Changing a minibinder against a DNA-directed RNA polymerase

The target is a DNA-directed RNA polymerase, or possibly one domain of it, from a marine sediment metagenome.

Target sequence: MMLSIHNMLLPSCGEPIVTPTLDMVFGCYYLTTISPGAKGEGTILGSFGEAKLTYELGAIDLRAEIEVRDQQRGGQRVRTSVGRIIFNEVLPPKLDFYNKAIDKSSLKQIVTDCYRLLSNEDMAAVLDDLKQLGFYYATKSVDCFLVLALVA

Starting binder sequence: GQDDDDEDDAELNRLMAEFIRLEDELMRLIIEYYRKIKNGASPKEIKKALIKVIKTIIKGIRTLIKIIKIELQ

The two are predicted to dock like this:
Amino acid sequence: MMLSIHNMLLPSCGEPIVTPTLDMVFGCYYLTTISPGAKGEGTILGSFGEAKLTYELGAIDLRAEIEVRDQQRGGQRVRTSVGRIIFNEVLPPKLDFYNKAIDKSSLKQIVTDCYRLLSNEDMAAVLDDLKQLGFYYATKSVDCFLVLALVA
Amino acid sequence: GQDDDDEDDAELNRLMAEFIRLEDELMRLIIEYYRKIKNGASPKEIKKALIKVIKTIIKGIRTLIKIIKIELQ
């Protein structure tokens, strides 16, 4: 494992410090950024599960702004993206739904909040999920750019 | 120090936003370039559209290099 609990908890001047890697930051940012005009923008969906299924079937883009009913939080409608839904699914249920593009400072805060809420074992699982998520979408973003450059 | 880390974080955020913007722009410009070919635009118009595509590719590569340089620091 590139990250370990020991490395994540080593203090800098007496504070626990967890520094997200470039892959985590870039991938999470790409995943949660809204792309205006993306396929399926404005689609209205009844649940986060339906939104993910609709994305998996190719009817809406990962980064399209959609309206979705949040069944876990009282059925309220939110304007969000499948990307943000996917990001929030790796977080503990006690945290609020983060409905914004997740930059480095936001990711640091989320990690800090998770550290305060979770056992070391649960925290390691969340960090591993974030690492895998970030790596996957960082690669996907760069691959998309390279494919576009190749077809030109 | 702390101020240097905040400046690097802000710069990284700026560069990530720029790269993602350039990727979206590149898609749009490629579609426009091929549309002009399909519709029989003049060679001059096709060349101008291609130059826009190439410039955007170069900007994207330079932005990605800057992002990688922050990681290597």
């Amino acid at each position: 494992m590139m990250l370990s609990i020991h490395n994540m908890l080593l203090p800098s001047c007496g504070e626990p410090i967890v520094t997200p890697t470039l892959d985590m930051v870039f991938g999470c940012y790409y995943l949660t950024t809204i792309s205006p005009g993306a396929k399926g923008e404005g689609t209205i969906l009844g649940s986060f599960g339906e939104a993910k299924l609709t994305y998996e079937l190719g009817a809406i883009d990962l980064r399209a702004e959609i309206e979705v009913r949040d069944q876990q939080r009282g059925g309220q409608r939110v304007r969000t993206s499948v990307g943000r839904i996917i990001f929030n699914e790796v977080l503990p249920p006690k945290l609020d739904f983060y409905n914004k593009a997740i930059d480095k400072s936001s990711l640091k805060q989320i990690v800090t909040d998770c550290y305060r809420l979770l056992s070391n074992e649960d925290m390691a699982a969340v960090l591993d999920d974030l690492k895998q998520l970030g790596f996957y979408y960082a690669t996907k973003s760069v691959d998309c750019f390279l494919v576009l450059a190749l077809v030109a | 120090g702390q101020d240097d880390d905040d400046e690097d974080d802000a710069e990284l955020n700026r560069l990530m936003a720029e790269f993602i913007r350039l990727e979206d722009e590149l898609m749009r410009l490629i579609i426009e370039y091929y549309r002009k070919i399909k519709n029989g635009a003049s060679p001059k118009e096709i060349k101008k559209a291609l130059i826009k595509v190439i410039k955007t590719i170069i900007k994207g590569i330079r932005t990605l290099i800057k992002i990688i340089k922050i990681e290597l620091q």

Every structure and every change in binding described here comes from computation, not from experiment.

The first variant makes the replacements D24S and L26Q in the binder's first helix and is predicted to impair binding. In the starting design, D24 forms a hydrogen bond with the target's S35 and a salt bridge with its R63, while L26 rests against its F145 and L148. The variant has no reliable bound structure, so its contacts cannot be read, though serine cannot supply the charge for that salt bridge. The starting design remains the parent, the sequence on which the next variant is built.

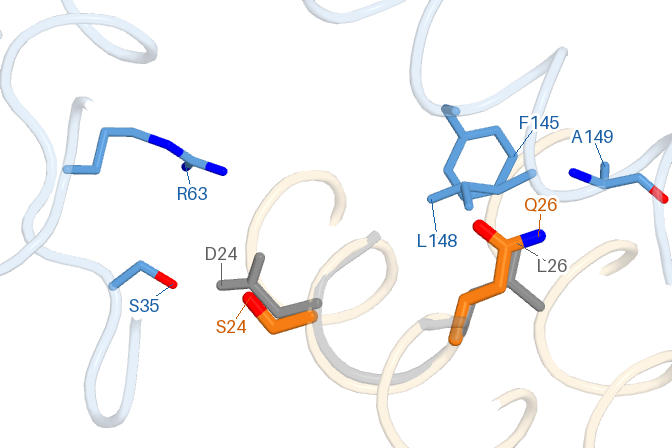
D24S and L26Q near target S35, R63, F145 and L148, with old side chains in gray, new ones in orange and target residues in blue. The close-ups each come from a single predicted structure, whose polar contacts are dashed; the discussion ignores those that don't recur across predictions.

With Y34R in the first helix and I57R in the second, the modelled interface deteriorates. Y34 hydrogen-bonds to the backbone of the target's V151, whereas R34 finds no lasting partner. I57 lies against target A149, and R57 lies against F145 instead. This nonpolar stretch of the target is probably a poor setting for charged side chains, and the parent is kept.

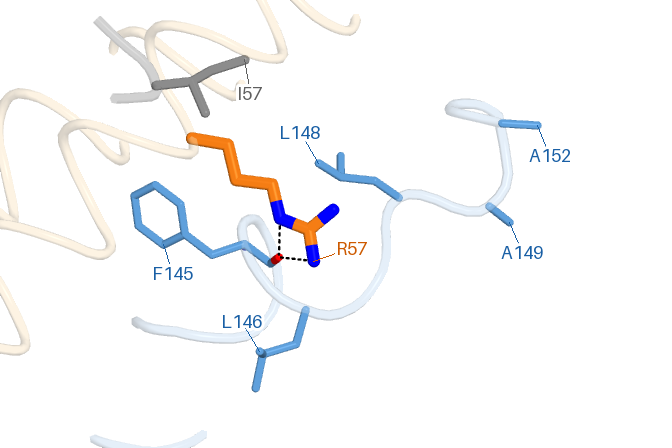
I57R beside target F145, L148 and A149.

I67M and E71Y, near the end of the second helix, are predicted to improve binding. Methionine keeps the isoleucine's contact with target L22, and tyrosine covers both T21 and L22 of the target where glutamate met only L22. An aromatic ring plausibly suits this surface better than a carboxylate, although the two replacements cannot be separated. Despite some losses along the first helix, including the salt bridge from D9 to target K108, this variant becomes the parent.

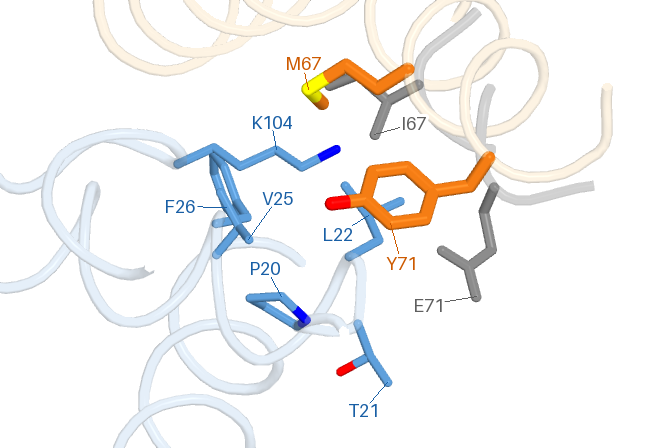
I67M and E71Y with target P20, T21, L22 and F26.

Next come I57V and I68T in the second helix, which are expected to leave affinity about the same. Valine still meets the target's A149, and position 68 only grazes its L22 before and after. With so little altered, the parent stays.

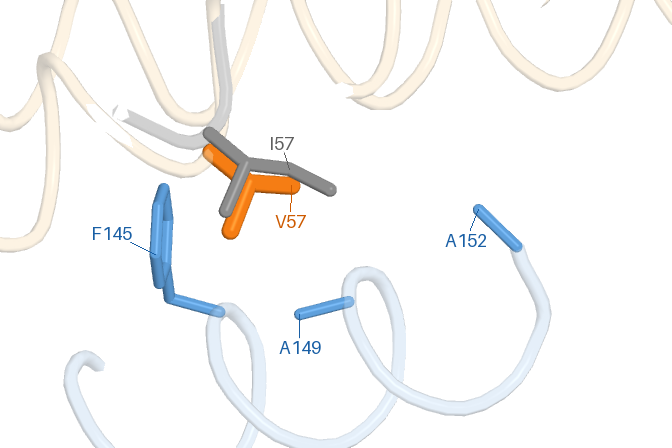
I57V with target F145, A149 and A152.

For D8K, M27K and I30V, all in the first helix, the predicted effect is positive. Position 8 has no stable contact either way. K27 leans on target L148 as methionine did, presumably through the hydrocarbon part of its side chain. V30 only brushes the target's L148 and V151, where isoleucine sat against L148 and A152. The binder's M67 gains a contact with target F26, but the contacts do not clearly explain the benefit. All three replacements are carried forward.

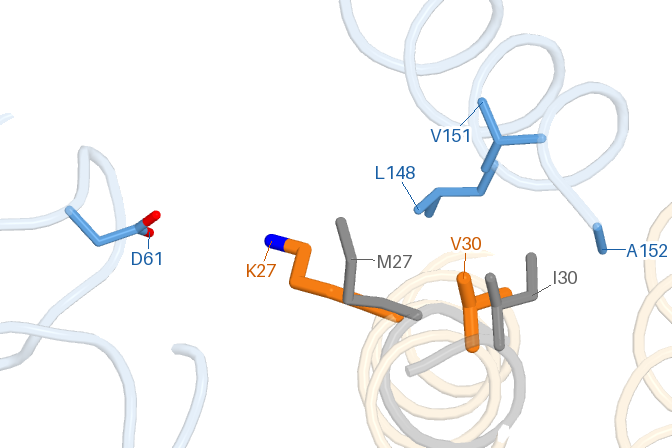
M27K and I30V near target D61, L148, V151 and A152.

A17I and L26M in the first helix, with I61P in the second, are predicted to diminish binding sharply. I17 retains the contact with target Y29, and M26 those with F145 and L148, while P61 loses the isoleucine's faint touch on F145. Proline lacks the amide hydrogen needed for helical hydrogen bonding, so a disturbed second helix is the likeliest cause. The variant is set aside.

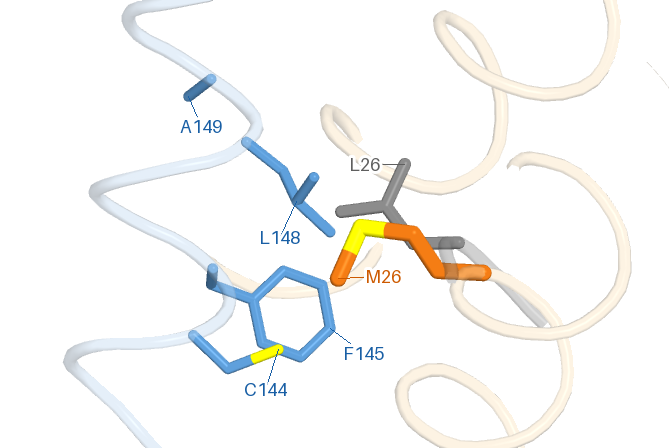
L26M against target C144, F145, L148 and A149.

The second-helix pair I57T and I70N is expected to enhance affinity. Threonine, branched like isoleucine but smaller and more polar, stays against the target's A149, and position 70 makes no consistent contact in either form. The contacts offer no explanation for the gain. This is the new parent.

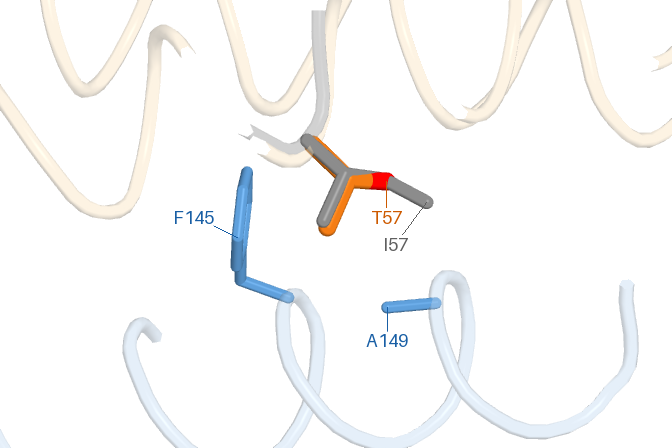
I57T next to target F145 and A149.

When E23M and Y33F are introduced in the first helix, the predicted effect is negative. E23 hydrogen-bonds to the target's S141 and lies against its C144 and F145. Methionine gives up that bond and nestles among target Y30, S141 and F145. F33 loses the tyrosine's marginal contact with target A152. Either replacement could be responsible, and neither is kept.

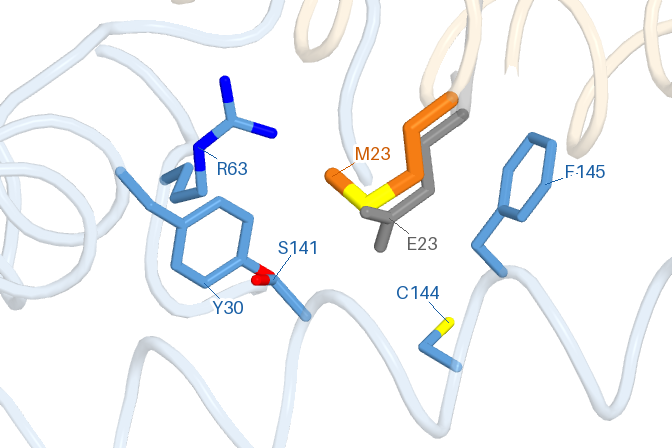
E23M among target Y30, S141, C144 and F145.

L12N and L26D in the first helix, plus M67D in the second, are expected to reduce affinity greatly. No dependable complex emerges. In the parent, L12 skims the target's L22, V25 and K104, L26 sits on its F145 and L148, and M67 on its F26. Aspartate is costly to strip of water and forms helices poorly, which probably makes it unsuitable for these greasy sites. The parent is unchanged.

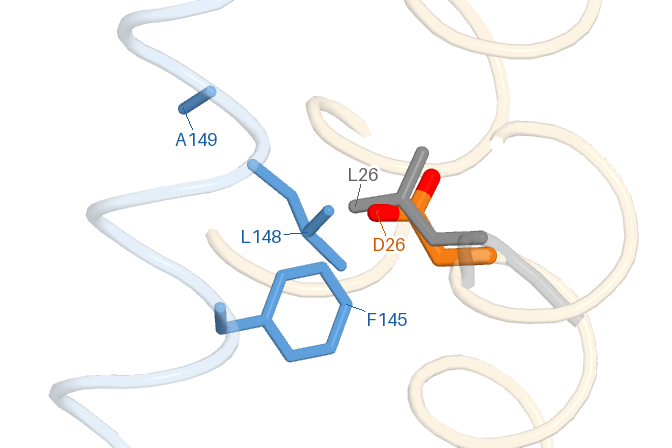
L26D near target F145, L148 and A149.

The first-helix combination I20V, E23M and L26Q is predicted to boost binding. V20 holds on to the target's F26 and Y29 but no longer reaches its Y30 and T33. M23 lies against target S141 and F145, without the glutamate's hydrogen bond. Q26 preserves the leucine's contacts with target F145 and L148 and adds a hydrogen bond to the F145 backbone, and the binder's I61 now settles on F145 too.

E23M and L26Q each appeared in an earlier, unfavorable variant, so their effects may depend on the accompanying replacements. Glutamine plausibly fits here because it offers a polar tip without a charge. The three go forward together.

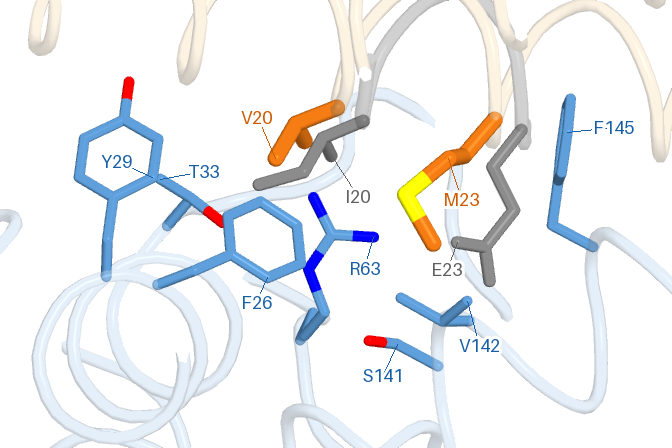
I20V and E23M with target F26, Y29, T33, S141 and F145.

With V20Y and Q26D in the first helix and Y71L in the second, the modelled interface deteriorates severely. The binder can no longer be placed with confidence. Tyrosine may be too bulky where V20 meets the target's F26 and Y29, and aspartate again lands beside its F145. Leucine also cannot make the hydrogen bond that Y71 forms in the parent with the backbone of target P20. The parent is retained.

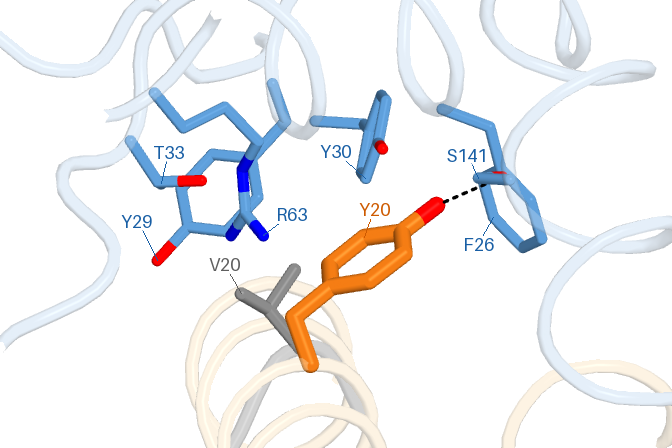
V20Y near target F26, Y29, Y30 and T33.

D24Y in the first helix, together with L50Y and G60M in the second, is predicted to impair binding heavily. Y24 touches the target's S35 and hydrogen-bonds to its R63, but the salt bridge is gone. Y50 loses the leucine's contact with target A152, and M60 the glycine's slight one with F145. The binder's M23 and Q26 also stop resting on F145, suggesting that the added bulk shifts the helices. None of these is adopted.

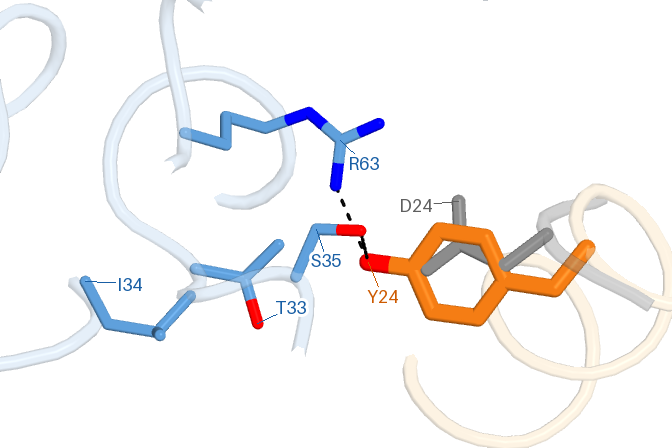
D24Y with target T33, S35 and R63.

Shortening or neutralizing the first helix's charged side chains with D24T and K27A is expected to reduce affinity. T24 hardly reaches the target's S35 and R63, giving up both hydrogen bond and salt bridge, and A27 scarcely reaches its L148. Every variant that replaces D24 has fared worse, which suggests that its charge matters, though it is never changed alone. The parent stays.

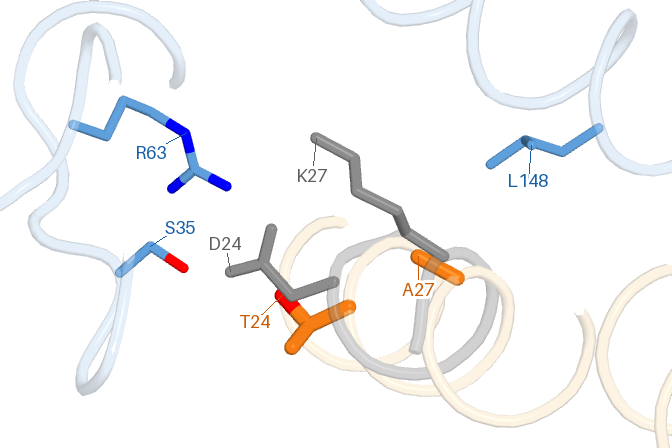
D24T and K27A near target S35, R63 and L148.

For D9W in the first helix, with T57S and M67V in the second, the predicted effect is strongly negative. Tryptophan still touches the target's K104 but cannot form the aspartate's salt bridges to K104 and K108. S57 remains on target A149, and position 67 moves from target F26 to L22. Hydrogen bonds from N13 to target D103 and from Y71 to target P20 also vanish. Lost polar pairing may explain the drop, and the variant is discarded.

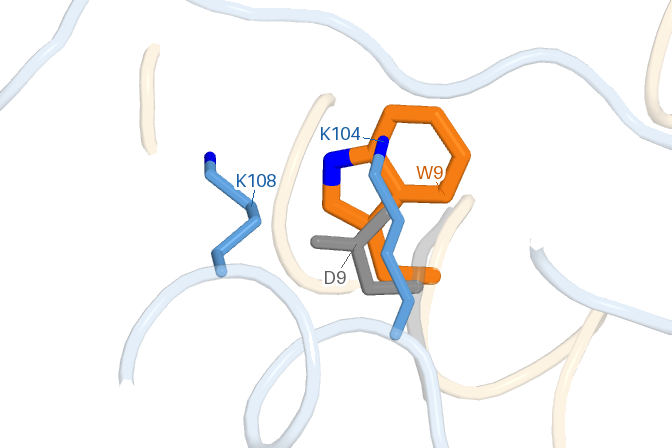
D9W beside target K104 and K108.

T57I and Y71D in the second helix are predicted to diminish binding. The restored isoleucine meets target A149 just as threonine does. D71 keeps only the target's L22, losing the tyrosine's contacts with P20 and T21 and its backbone hydrogen bond. Elsewhere K27 pairs with target D61 but leaves L148, and M23 leaves F145. The cost cannot be assigned to one replacement, and the parent is kept.

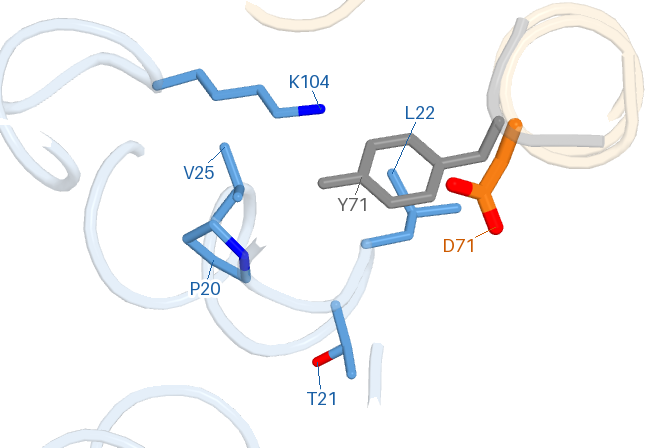
Y71D with target P20, T21 and L22.

After L12Y in the first helix and I61M and L64H in the second, the modelled interface deteriorates. Y12 presses on the target's L22 and V25, and H64 on its V142, where the leucines made only light contact. M61 stays on target F145. More contact is evidently not enough, and the reason for the decline is unclear. The parent stands.

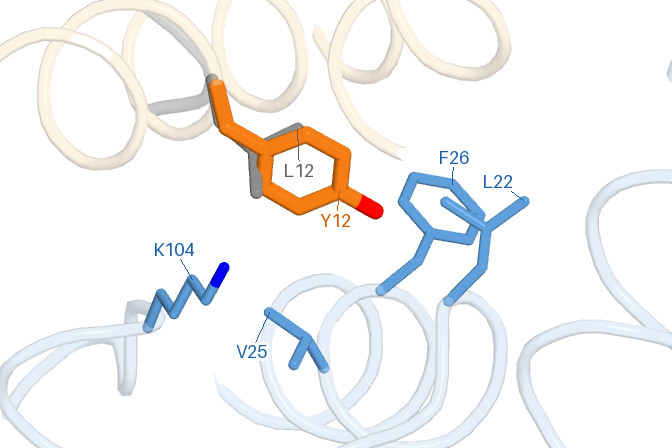
L12Y with target L22, V25, F26 and K104.

Pairing K27R in the first helix with Y71D in the second leaves predicted binding essentially unchanged. Arginine keeps the lysine's contact with target L148 and adds a hydrogen bond to S35 and a salt bridge to D61, though it also approaches the target's positively charged R63. D71 again touches only target L22. The arginine's gains may offset that loss, or the tyrosine may matter less than its contacts suggest. The parent is not replaced.

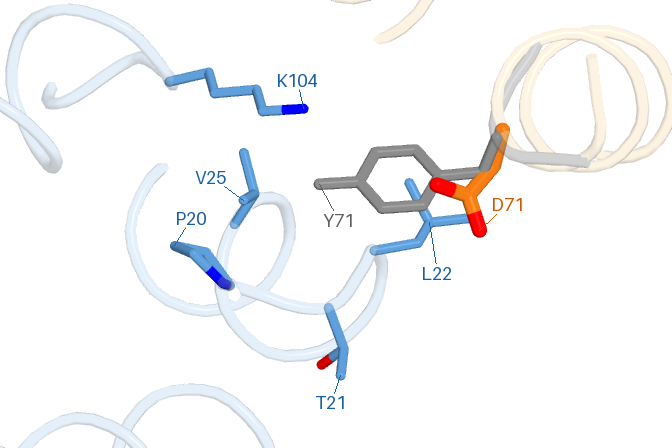
Y71D alongside target P20, T21, L22 and V25.

F19T and Y34I in the first helix, with T57V in the second, are expected to reduce affinity. F19 spans the target's F26 and F145, whereas threonine reaches only F26. I34 loses the tyrosine's contact and hydrogen bond with target V151, and V57 only grazes A149. The binder's Q26 also loses its hydrogen bond to the target, so removing the aromatic rings probably loosens the fit around F145. The variant is not kept.

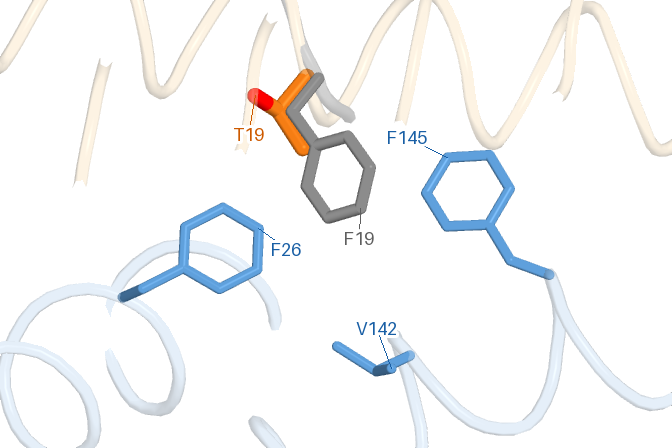
F19T with target F26, V142 and F145.

The best design is therefore the variant that introduced I20V, E23M and L26Q, which also inherits D8K, M27K, I30V, I57T, I67M, I70N and E71Y. Its interface is modelled with confidence, and it is predicted to bind far better than the starting design.

Final binder sequence: GQDDDDEKDAELNRLMAEFVRLMDEQKRLVIEYYRKIKNGASPKEIKKALIKVIKTTIKGIRTLIKMIKNYLQ

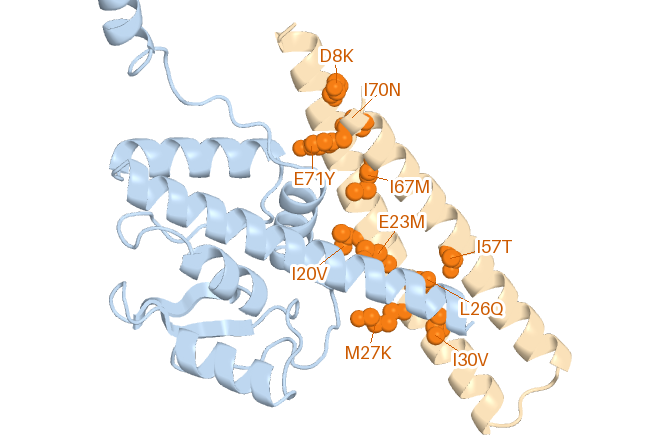
The whole final complex, with the target in pale blue, the binder in pale orange and side chains that differ from the start as orange spheres.

For this target, the predictions favor a largely nonpolar center. Binder M16, F19, V20, M23, I61 and M67 cover the target's aromatic F26, Y29 and F145, with a ring at position 19 and a compact side chain at 20. Position 26 suits an uncharged residue that can rest on target F145 and L148, such as the hydrogen-bonding glutamine. A long lysine or arginine at 27 reaches target L148, and threonine is favored at 57, against target A149.

Around this center, the predictions favor aspartates at binder positions 9 and 24, facing the target's K104 and K108 and its S35 and R63 respectively. N13 bonds to target D103, and tyrosines at 34 and, less certainly, 71 bond to the target backbone at V151 and P20. They argue against aspartate at 26 or 67, arginine at 34 or 57, proline within the second helix, and extra bulk at 20, 24, 50 or 60. Because replacements were always made in groups, each of these preferences is an inference.